Designing a minibinder against a Planctomycetota peroxiredoxin

The surface that the binder covers on this peroxiredoxin from Planctomycetota is made of helical segments and neighbouring loops, with nonpolar, polar and charged side chains close together. The binder is a helical miniprotein of 92 residues. Every structure and binding effect described here comes from computation, and none has been measured.

The target sequence is MMRTFWTVLAVSFLLLGAYVTHADHPAAADGNKPTLVINLTNGADDLHAVVMGLHFAEHGLADGREVVIFFNVKAPPLARKGLDDSVRFKEMPPVRDMVAGLVKQGAKMVVCPMCAEITGVKEDELAPGIEMIQDRKQIFDHLHADSVVFTY

The starting binder sequence is NVDADRVLDELAQDPDLAVDFAANAYQDFMQLGDDMEEPYAAARQFIEARKSGDPQLMRQAMQRMLDILEERSPERAERLLERDARLLARQQ

Here is the predicted structure of the unmutated complex.
């Protein structure tokens, strides 16, 4: 009898706490900064643009924003695991290391599935923390009406 | 006045430039925000053609992409052809 009462009470408190918290405070209305979306469209053919986009993503995270990096058009090959160290712009860190660092800092990394197929990138080739978008709803889940998009 | 037939014929012989064309065409479809059913079908056709290694099939898939893009935005279709015409010229 005591065990059954305790388990029901504990579950009720967890559900009530979470429910009340979500119901009382709409997150967007509390001054949350708009999501920064970095739309990478260039690939290894313009590493300057790529690195500047990754660099701006680092600033977005430092500013306390949600950051989404979208490997689009020619960018999907840059999302591969084991990307060679020579894929870099001048004295900047290798693109592989910049991407891994951004993942560790909490950036959301997503790949356009059609663009990946066009450029020959398979899902099992993606670096850790990078997702192939499984359906178009996942794209829109990250693209809010107030999101700010920078294209590289 | 870029010659679309000549550009697509030459792209079909260069798999890397054919990929450049297809990727940029697909990006244009996404940026226009119109229905993606036909663009998706054309991109699937290109992927199958690329796997086959058949230049004529790649040519057909690229022509289909260009036709869809031209219907939706003649300006984007012209820019795409001019881009690839410049890329072809630099290889000579």
């Amino acid at each position: 009898m005591m065990r059954t009462f305790w388990t029901v009470l504990a579950v009720s408190f967890l559900l009530l706490g979470a429910y009340v918290t979500h119901a009382d405070h709409p997150a967007a209305a509390d001054g949350n900064k708009p999501t920064l979306v970095i739309n990478l469209t260039n690939g290894a053919d313009d590493l300057h643009a790529v690195v500047m986009g990754l660099h701006f993503a680092e600033h977005g995270l430092a500013d306390g924003r949600e950051v989404v990096i979208f490997f689009n058009v020619k960018a999907p090959p840059l999302a591969r695991k084991g990307l060679d160290d020579s894929v870099r712009f001048k004295e900047m860190p290798p693109v592989r290391d910049m991407v891994a660092g951004l993942v560790k800092q909490g950036a959301k990394m997503v790949v356009c599935p059609m663009c990946a197929e066009i450029t020959g990138v398979k899902e099992d080739e993606l670096a850790p923390g990078i997702e192939m978008i499984q359906d178009r709803k996942q794209i829109f889940d990250h693209l809010h009406a107030d999101s700010v998009v920078f294209t590289y | 006045n870029v010659d679309a037939d000549r550009v697509l014929d030459e792209l079909a012989q260069d798999p890397d430039l054919a990929v450049d064309f297809a990727a940029n065409a697909y990006q244009d479809f996404m940026q226009l925000g119109d229905d993606m059913e036909e663009p998706y079908a054309a991109a699937r056709q290109f992927i199958e053609a690329r796997k086959s290694g058949d230049p004529q099939l790649m040519r057909q898939a690229m022509q289909r992409m260009l036709d869809i893009l031209e219907e939706r935005s003649p300006e984007r279709a012209e820019r795409l052809l001019e881009r690839d015409a410049r890329l072809l010229a630099r290889q000579q």

The starting design has no reliably predicted position on the target. It serves as the best design so far until a variant outperforms it, and each variant is built on whichever design holds that place.

The first variant changes glutamate 78 to arginine, in the binder's fifth helix. If this mutation is made, the binder is predicted to bind the target about equally well. A negative side chain becomes a positive one, but neither version settles into a dependable pose, so there are no contacts to compare. The starting design stays.

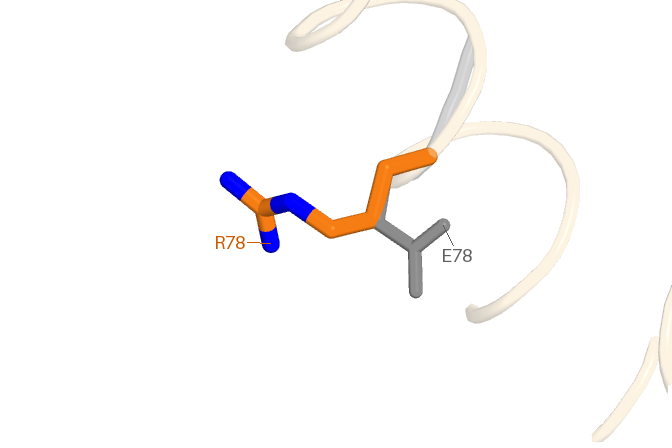
Binder glutamate 78 to arginine, with the old side chain in gray and the new one in orange; target residues, blue in the close-ups, are too distant to be drawn here. The close-ups each come from a single predicted structure, whose polar contacts are dashed; the text goes by what most predictions agree on, which may be fewer bonds.

The next variant changes alanine 23 to aspartate, in the binder's second helix. When this is introduced into the best design so far, predicted binding declines. Aspartate adds a charge and generally suits a helix less well than alanine does. Either could matter, but the binder's placement is uncertain before and after, so the cause remains open. Alanine is kept.

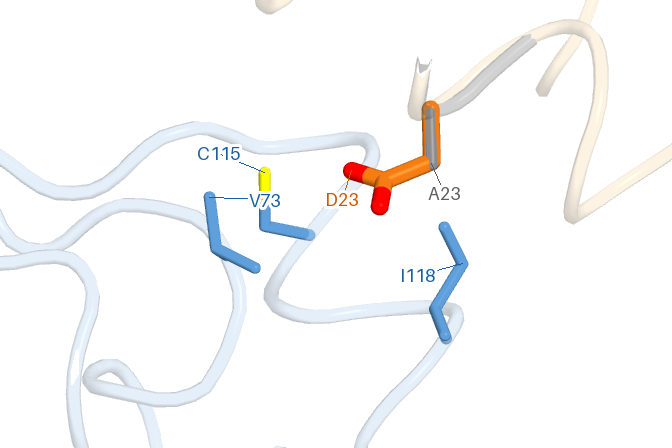
Binder alanine 23 to aspartate, shown with target Val73, Cys115 and Ile118.

Methionine 30 to histidine, in the binder's second helix, comes paired with arginine 44 to histidine, in its third. The pair appears detrimental to predicted binding. Two long, flexible side chains give way to shorter rings, and there is still no trustworthy pose to show which change is responsible. Neither is carried forward.

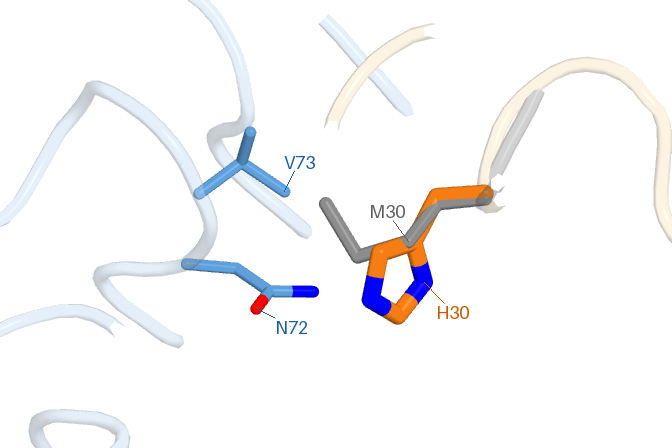
Binder methionine 30 to histidine, shown with target Asn72 and Val73.

Another variant combines alanine 22 to glycine, tyrosine 40 to phenylalanine and arginine 83 to tyrosine, in the binder's second, third and fifth helices. Taken as a whole, it may well bind less tightly than the best design so far, according to the prediction. Glycine tends to loosen a helix, while the other mutations remove a hydroxyl group and a positive charge. With the pose unresolved, contacts cannot explain the decline. All three are dropped.

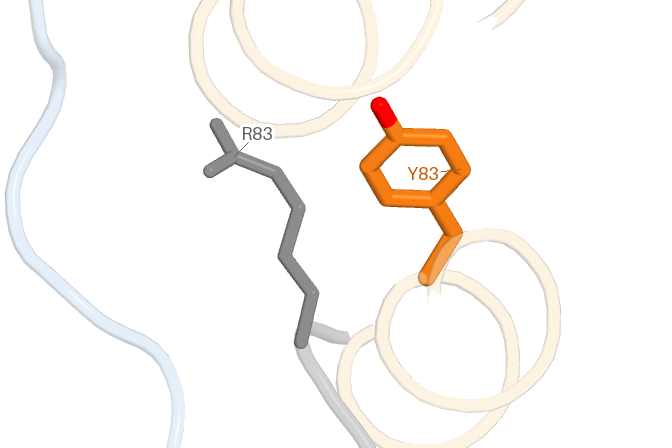
Binder arginine 83 to tyrosine, with no target residue near enough to be drawn.

Back in the binder's second helix, the next mutation is alanine 23 to tryptophan. If it is made, the binder is expected to bind the target worse. A small charged residue and a large aromatic one have now both fared worse than alanine here, which suggests that a compact, helix-friendly side chain suits the position. No dependable pose supports that inference, however. The starting design remains the best so far.

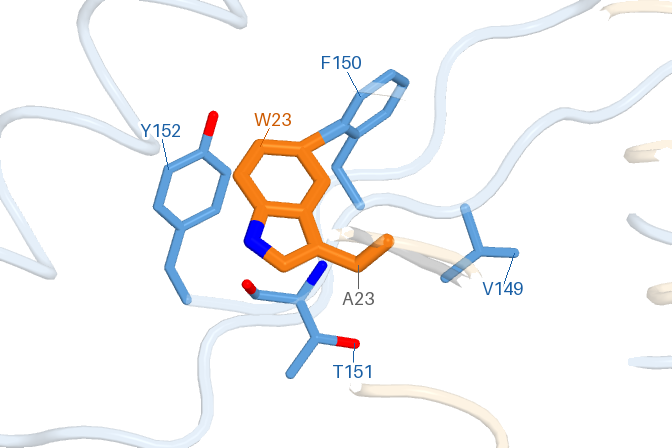
Binder alanine 23 to tryptophan, shown with target Val149, Phe150, Thr151 and Tyr152.

The following variant changes arginine 6 to alanine, alanine 22 to glutamate and isoleucine 47 to valine, in the binder's first, second and third helices. When these are introduced, predicted binding improves, and the binder takes up a well-defined position on the target for the first time.

Binder Glu22 lies against target Ile118, and binder Val47 rests on target Glu117 and Ile118, while binder Ala6 makes no consistent contact. Glutamate has a nonpolar stem beneath its charged tip, so it can plausibly join valine in covering an isoleucine. Because the mutations arrive together, none can be credited individually. All three are carried forward in the new best design so far.

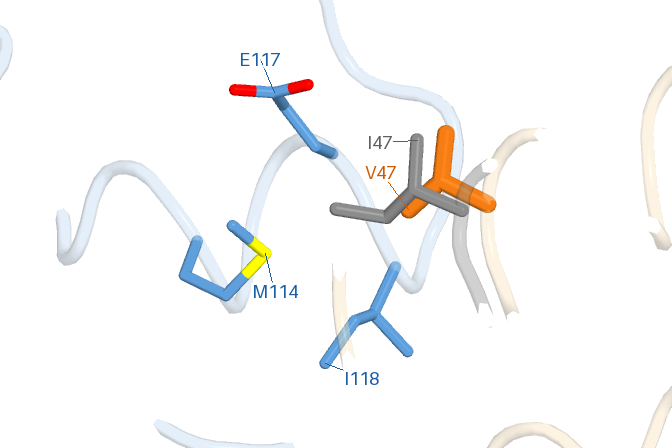
Binder isoleucine 47 to valine, shown with target Met114, Glu117 and Ile118.

Next come glutamate 22 to lysine and tyrosine 26 to methionine, in the binder's second helix, with arginine 50 to leucine in its third. This combination appears highly detrimental to predicted binding. Beforehand, binder Glu22 touches target Ile118, binder Tyr26 leans on target Met114, and binder Arg50 forms a hydrogen bond to the backbone of target Ile118. Afterwards the binder can no longer be placed reliably. Leucine's side chain cannot make that hydrogen bond, methionine lacks tyrosine's broad ring, and lysine reverses a charge. Any of these could contribute, and the variant is set aside.

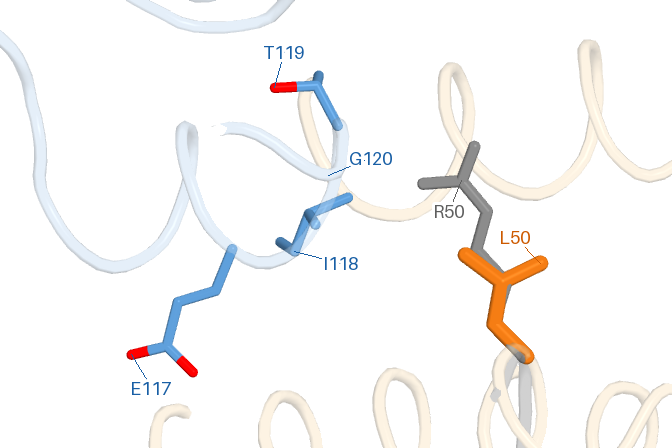
Binder arginine 50 to leucine, shown with target Glu117, Ile118, Thr119 and Gly120.

A single mutation follows: methionine 30 to glutamine, in the binder's second helix. Taken alone, it is predicted to make the binder hold the target far more tightly than the best design so far. Binder Met30 has no lasting contact with the target, whereas Gln30 forms a hydrogen bond to Asn72 in a target loop. Glutamine has about the reach of methionine but ends in an amide, which can both donate and accept hydrogen bonds and is a natural partner for asparagine.

The surroundings adjust too. Binder Tyr26 gains contact with target Cys115, binder Gln27 gives up its own hydrogen bond to target Asn72, and binder Asp20 stops packing against target Lys74, although their charges are paired in the new design. The gain may therefore reflect both the new bond and a resettling of the helix. Gln30 is carried forward.

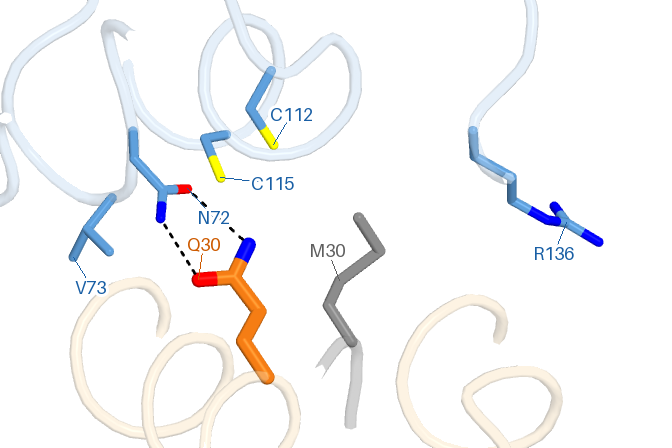
Binder methionine 30 to glutamine, shown with target Asn72, Val73, Cys112, Cys115 and Arg136.

The next variant pairs glutamine 30 to leucine with valine 47 to arginine, in the binder's second and third helices. If both are made, the binder is predicted to bind far worse. It loses its defined pose, in which Gln30 bonds to target Asn72 and Val47 sits against target Glu117 and Ile118. Leucine has no amide to offer. Arginine might seem a good partner for target Glu117, but it could also be too large for the space valine fills. This variant cannot separate the two effects, and both mutations are discarded.

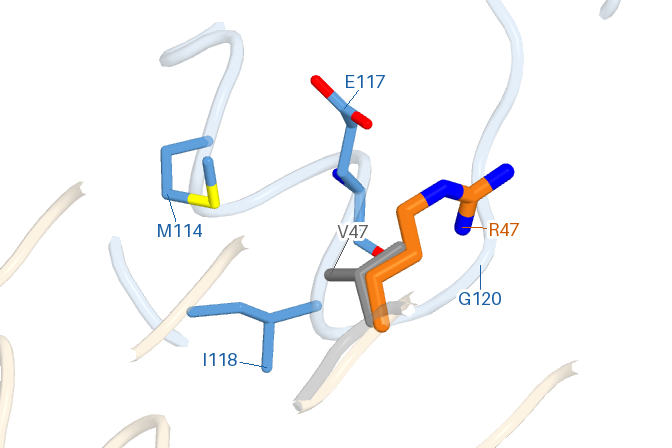
Binder valine 47 to arginine, shown with target Met114, Glu117, Ile118 and Gly120.

Alanine 23 to isoleucine and glutamine 27 to isoleucine lie one turn apart on the binder's second helix. When they are introduced into the best design so far, modelled binding declines sharply. Both original residues touch target Val73, and with the isoleucines the binder's placement becomes uncertain. Adding hydrophobic bulk beside a valine helps only if there is room, and these stiff, branched side chains may prevent the helix from seating closely. Neither is kept.

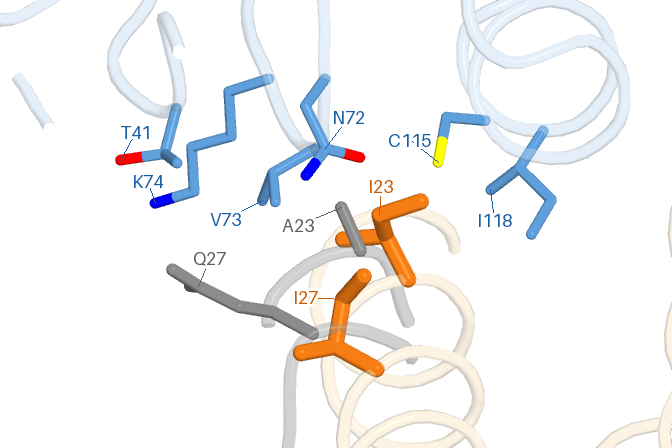
Binder alanine 23 to isoleucine and glutamine 27 to isoleucine, shown with target residues including Asn72, Val73, Lys74 and Cys115.

Further toward the start of the same helix, a variant changes aspartate 20 to glutamine. This appears detrimental to computed binding. Binder Asp20 forms a salt bridge with target Lys74 while sitting near the like charge of target Asp45. Neutral Gln20 only grazes those residues. The mutation removes a repulsion and an attraction together, and the outcome suggests that the attraction is worth more. Asp20 stays.

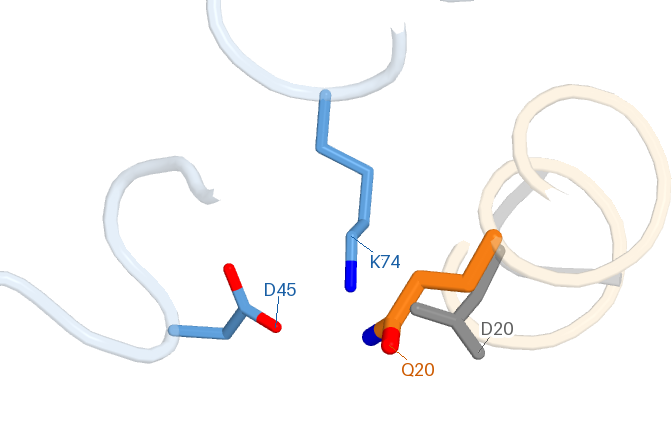
Binder aspartate 20 to glutamine, shown with target Asp45 and Lys74.

Another variant changes alanine 23 to methionine, phenylalanine 46 to methionine and arginine 83 to phenylalanine, in the binder's second, third and fifth helices. Taken as a whole, it is expected to bind far less tightly than the best design so far. Before the change, binder Ala23 sits against target Val73, binder Phe46 just brushes target Ile118, and binder Arg83 lies near the similarly charged target Lys74. Afterwards no dependable pose emerges, despite the removal of that possible repulsion. Crowding at binder position 23 would fit the other replacements tried there, but the two accompanying mutations may also contribute. None is retained.

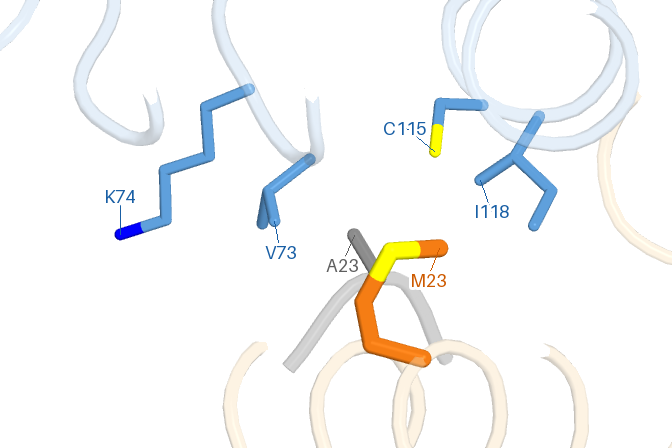
Binder alanine 23 to methionine, shown with target Val73, Lys74, Cys115 and Ile118.

Glutamine 30 to leucine now appears by itself. If only this mutation is made, the binder is predicted to bind the target far worse. The hydrogen bond from binder Gln30 to target Asn72 disappears, along with any well-defined pose. Leucine's branched, nonpolar end is probably a poor neighbour for that polar loop residue. This mutation is enough to account for the earlier decline of the pair that included valine 47 to arginine, so the arginine's own effect remains unknown. Gln30 is kept.

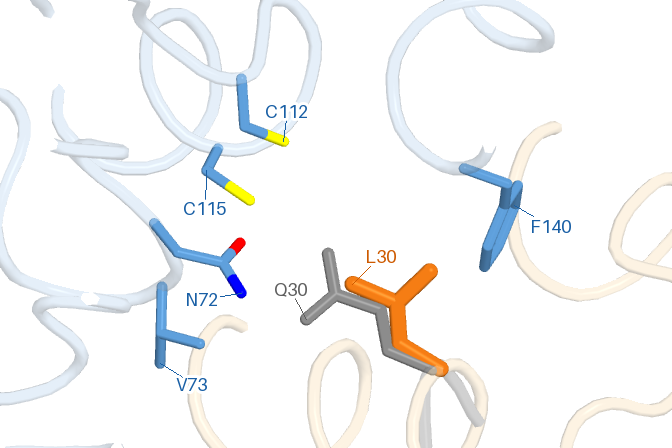
Binder glutamine 30 to leucine, shown with target Asn72, Val73, Cys112, Cys115 and Phe140.

The next variant combines aspartate 34 to glycine, in the loop between the binder's second and third helices, with glutamate 78 to arginine in the fifth helix. When these are introduced, predicted binding improves. Neither position holds a steady contact with the target before or after. The new contacts arise elsewhere: binder Met36 settles against target Phe140, and binder Glu37 forms a salt bridge with target Arg136.

Glycine allows backbone shapes that other residues resist, so it may let the beginning of the third helix approach the target. That is only an inference, because the earlier test of Arg78 alone used a design with no settled pose and cannot exclude a contribution here. Both mutations join the best design so far.

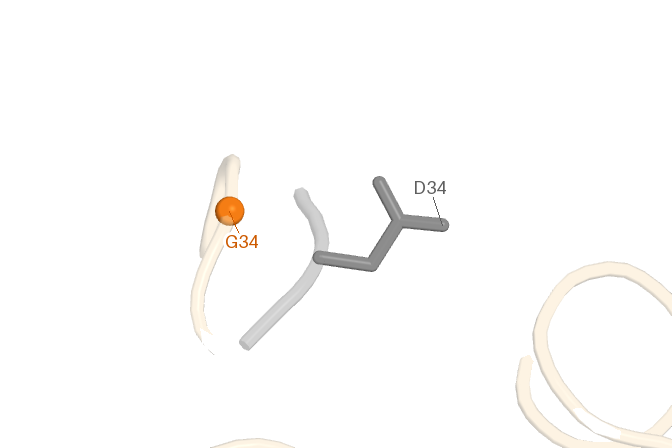
Binder aspartate 34 to glycine, with no target residue near enough to be drawn.

In the binder's second helix, the next mutation is glutamine 30 to histidine. It appears strongly detrimental to modelled binding. Where Gln30 bonds to target Asn72, His30 finds no stable partner, and binder Met36 also loses its contact with target Phe140. Histidine can form hydrogen bonds, so polarity alone seems insufficient. Its rigid ring probably cannot put a donor or acceptor where glutamine's flexible arm does. Gln30 stays again.

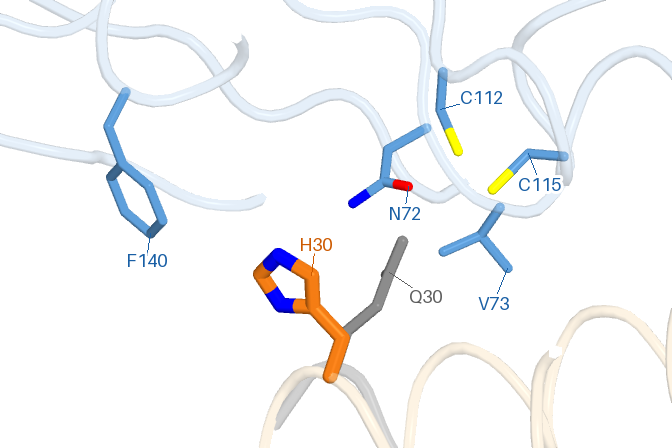
Binder glutamine 30 to histidine, shown with target Asn72, Val73, Cys112, Cys115 and Phe140.

In the binder's third helix, a variant changes methionine 36 to phenylalanine. Taken alone, it may well bind about as tightly as the best design so far, by the prediction. Binder Met36 rests on target Phe140, whereas Phe36 makes no consistent contact, so no aromatic pairing results. The contacts do not explain why the loss costs so little, though this one may simply be dispensable. With no clear gain, Met36 is retained.

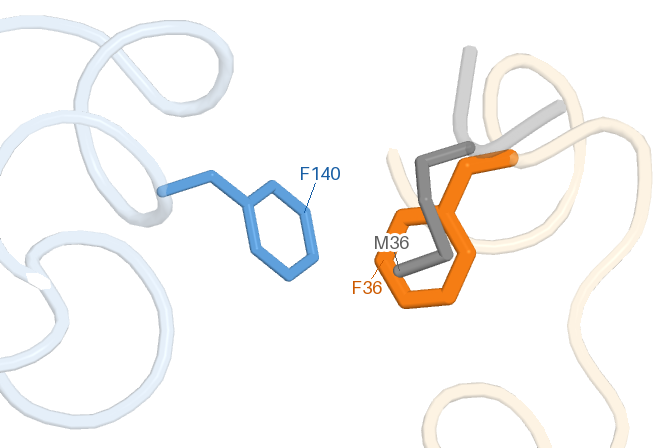
Binder methionine 36 to phenylalanine, shown with target Phe140.

The best design overall carries arginine 6 to alanine, alanine 22 to glutamate, methionine 30 to glutamine, aspartate 34 to glycine, isoleucine 47 to valine and glutamate 78 to arginine. It is predicted to bind far better than the starting design, with a confidently modelled interface.

Its sequence is NVDADAVLDELAQDPDLAVDFEANAYQDFQQLGGDMEEPYAAARQFVEARKSGDPQLMRQAMQRMLDILEERSPERARRLLERDARLLARQQ

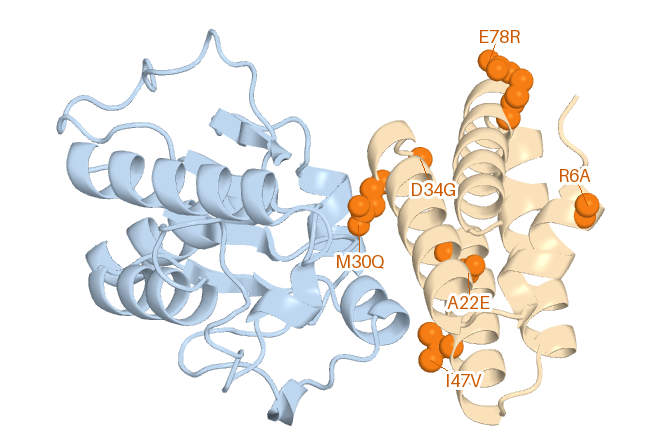
The whole final complex, with the target in pale blue, the binder in pale orange and the side chains that differ from the start as orange spheres.

The predictions favor a binder whose second and third helices cover the nonpolar patch around target Met114 and Ile118. Binder Val19, Glu22, Tyr26, Ala43 and Val47 gather around Ile118, while binder Tyr26, Tyr40, Ala43 and Arg44 cover Met114, combining aromatic rings, compact nonpolar groups and the stems of charged side chains. Binder Arg50 donates a hydrogen bond to the backbone of target Ile118, and binder Gln27 lies against target Val73. These roles come from the modelled structure, as none of these positions is tested alone.

Around that patch, the predictions favor well-matched polar partners. The clearest is glutamine at binder position 30, facing target Asn72, where methionine, leucine and histidine all fare far worse. Binder position 20 favors a negative charge for target Lys74, which also forms a hydrogen bond with binder Asn24. Salt bridges join binder Glu37 to target Arg136 and binder Arg44 to target Glu117, and a flexible glycine at binder position 34 may help the former. Binder position 36 accepts methionine or phenylalanine. On these predictions, the changes to avoid in the binder are replacing Gln30, neutralizing Asp20, altering Glu22, Tyr26 and Arg50 together, and putting anything larger than alanine at position 23.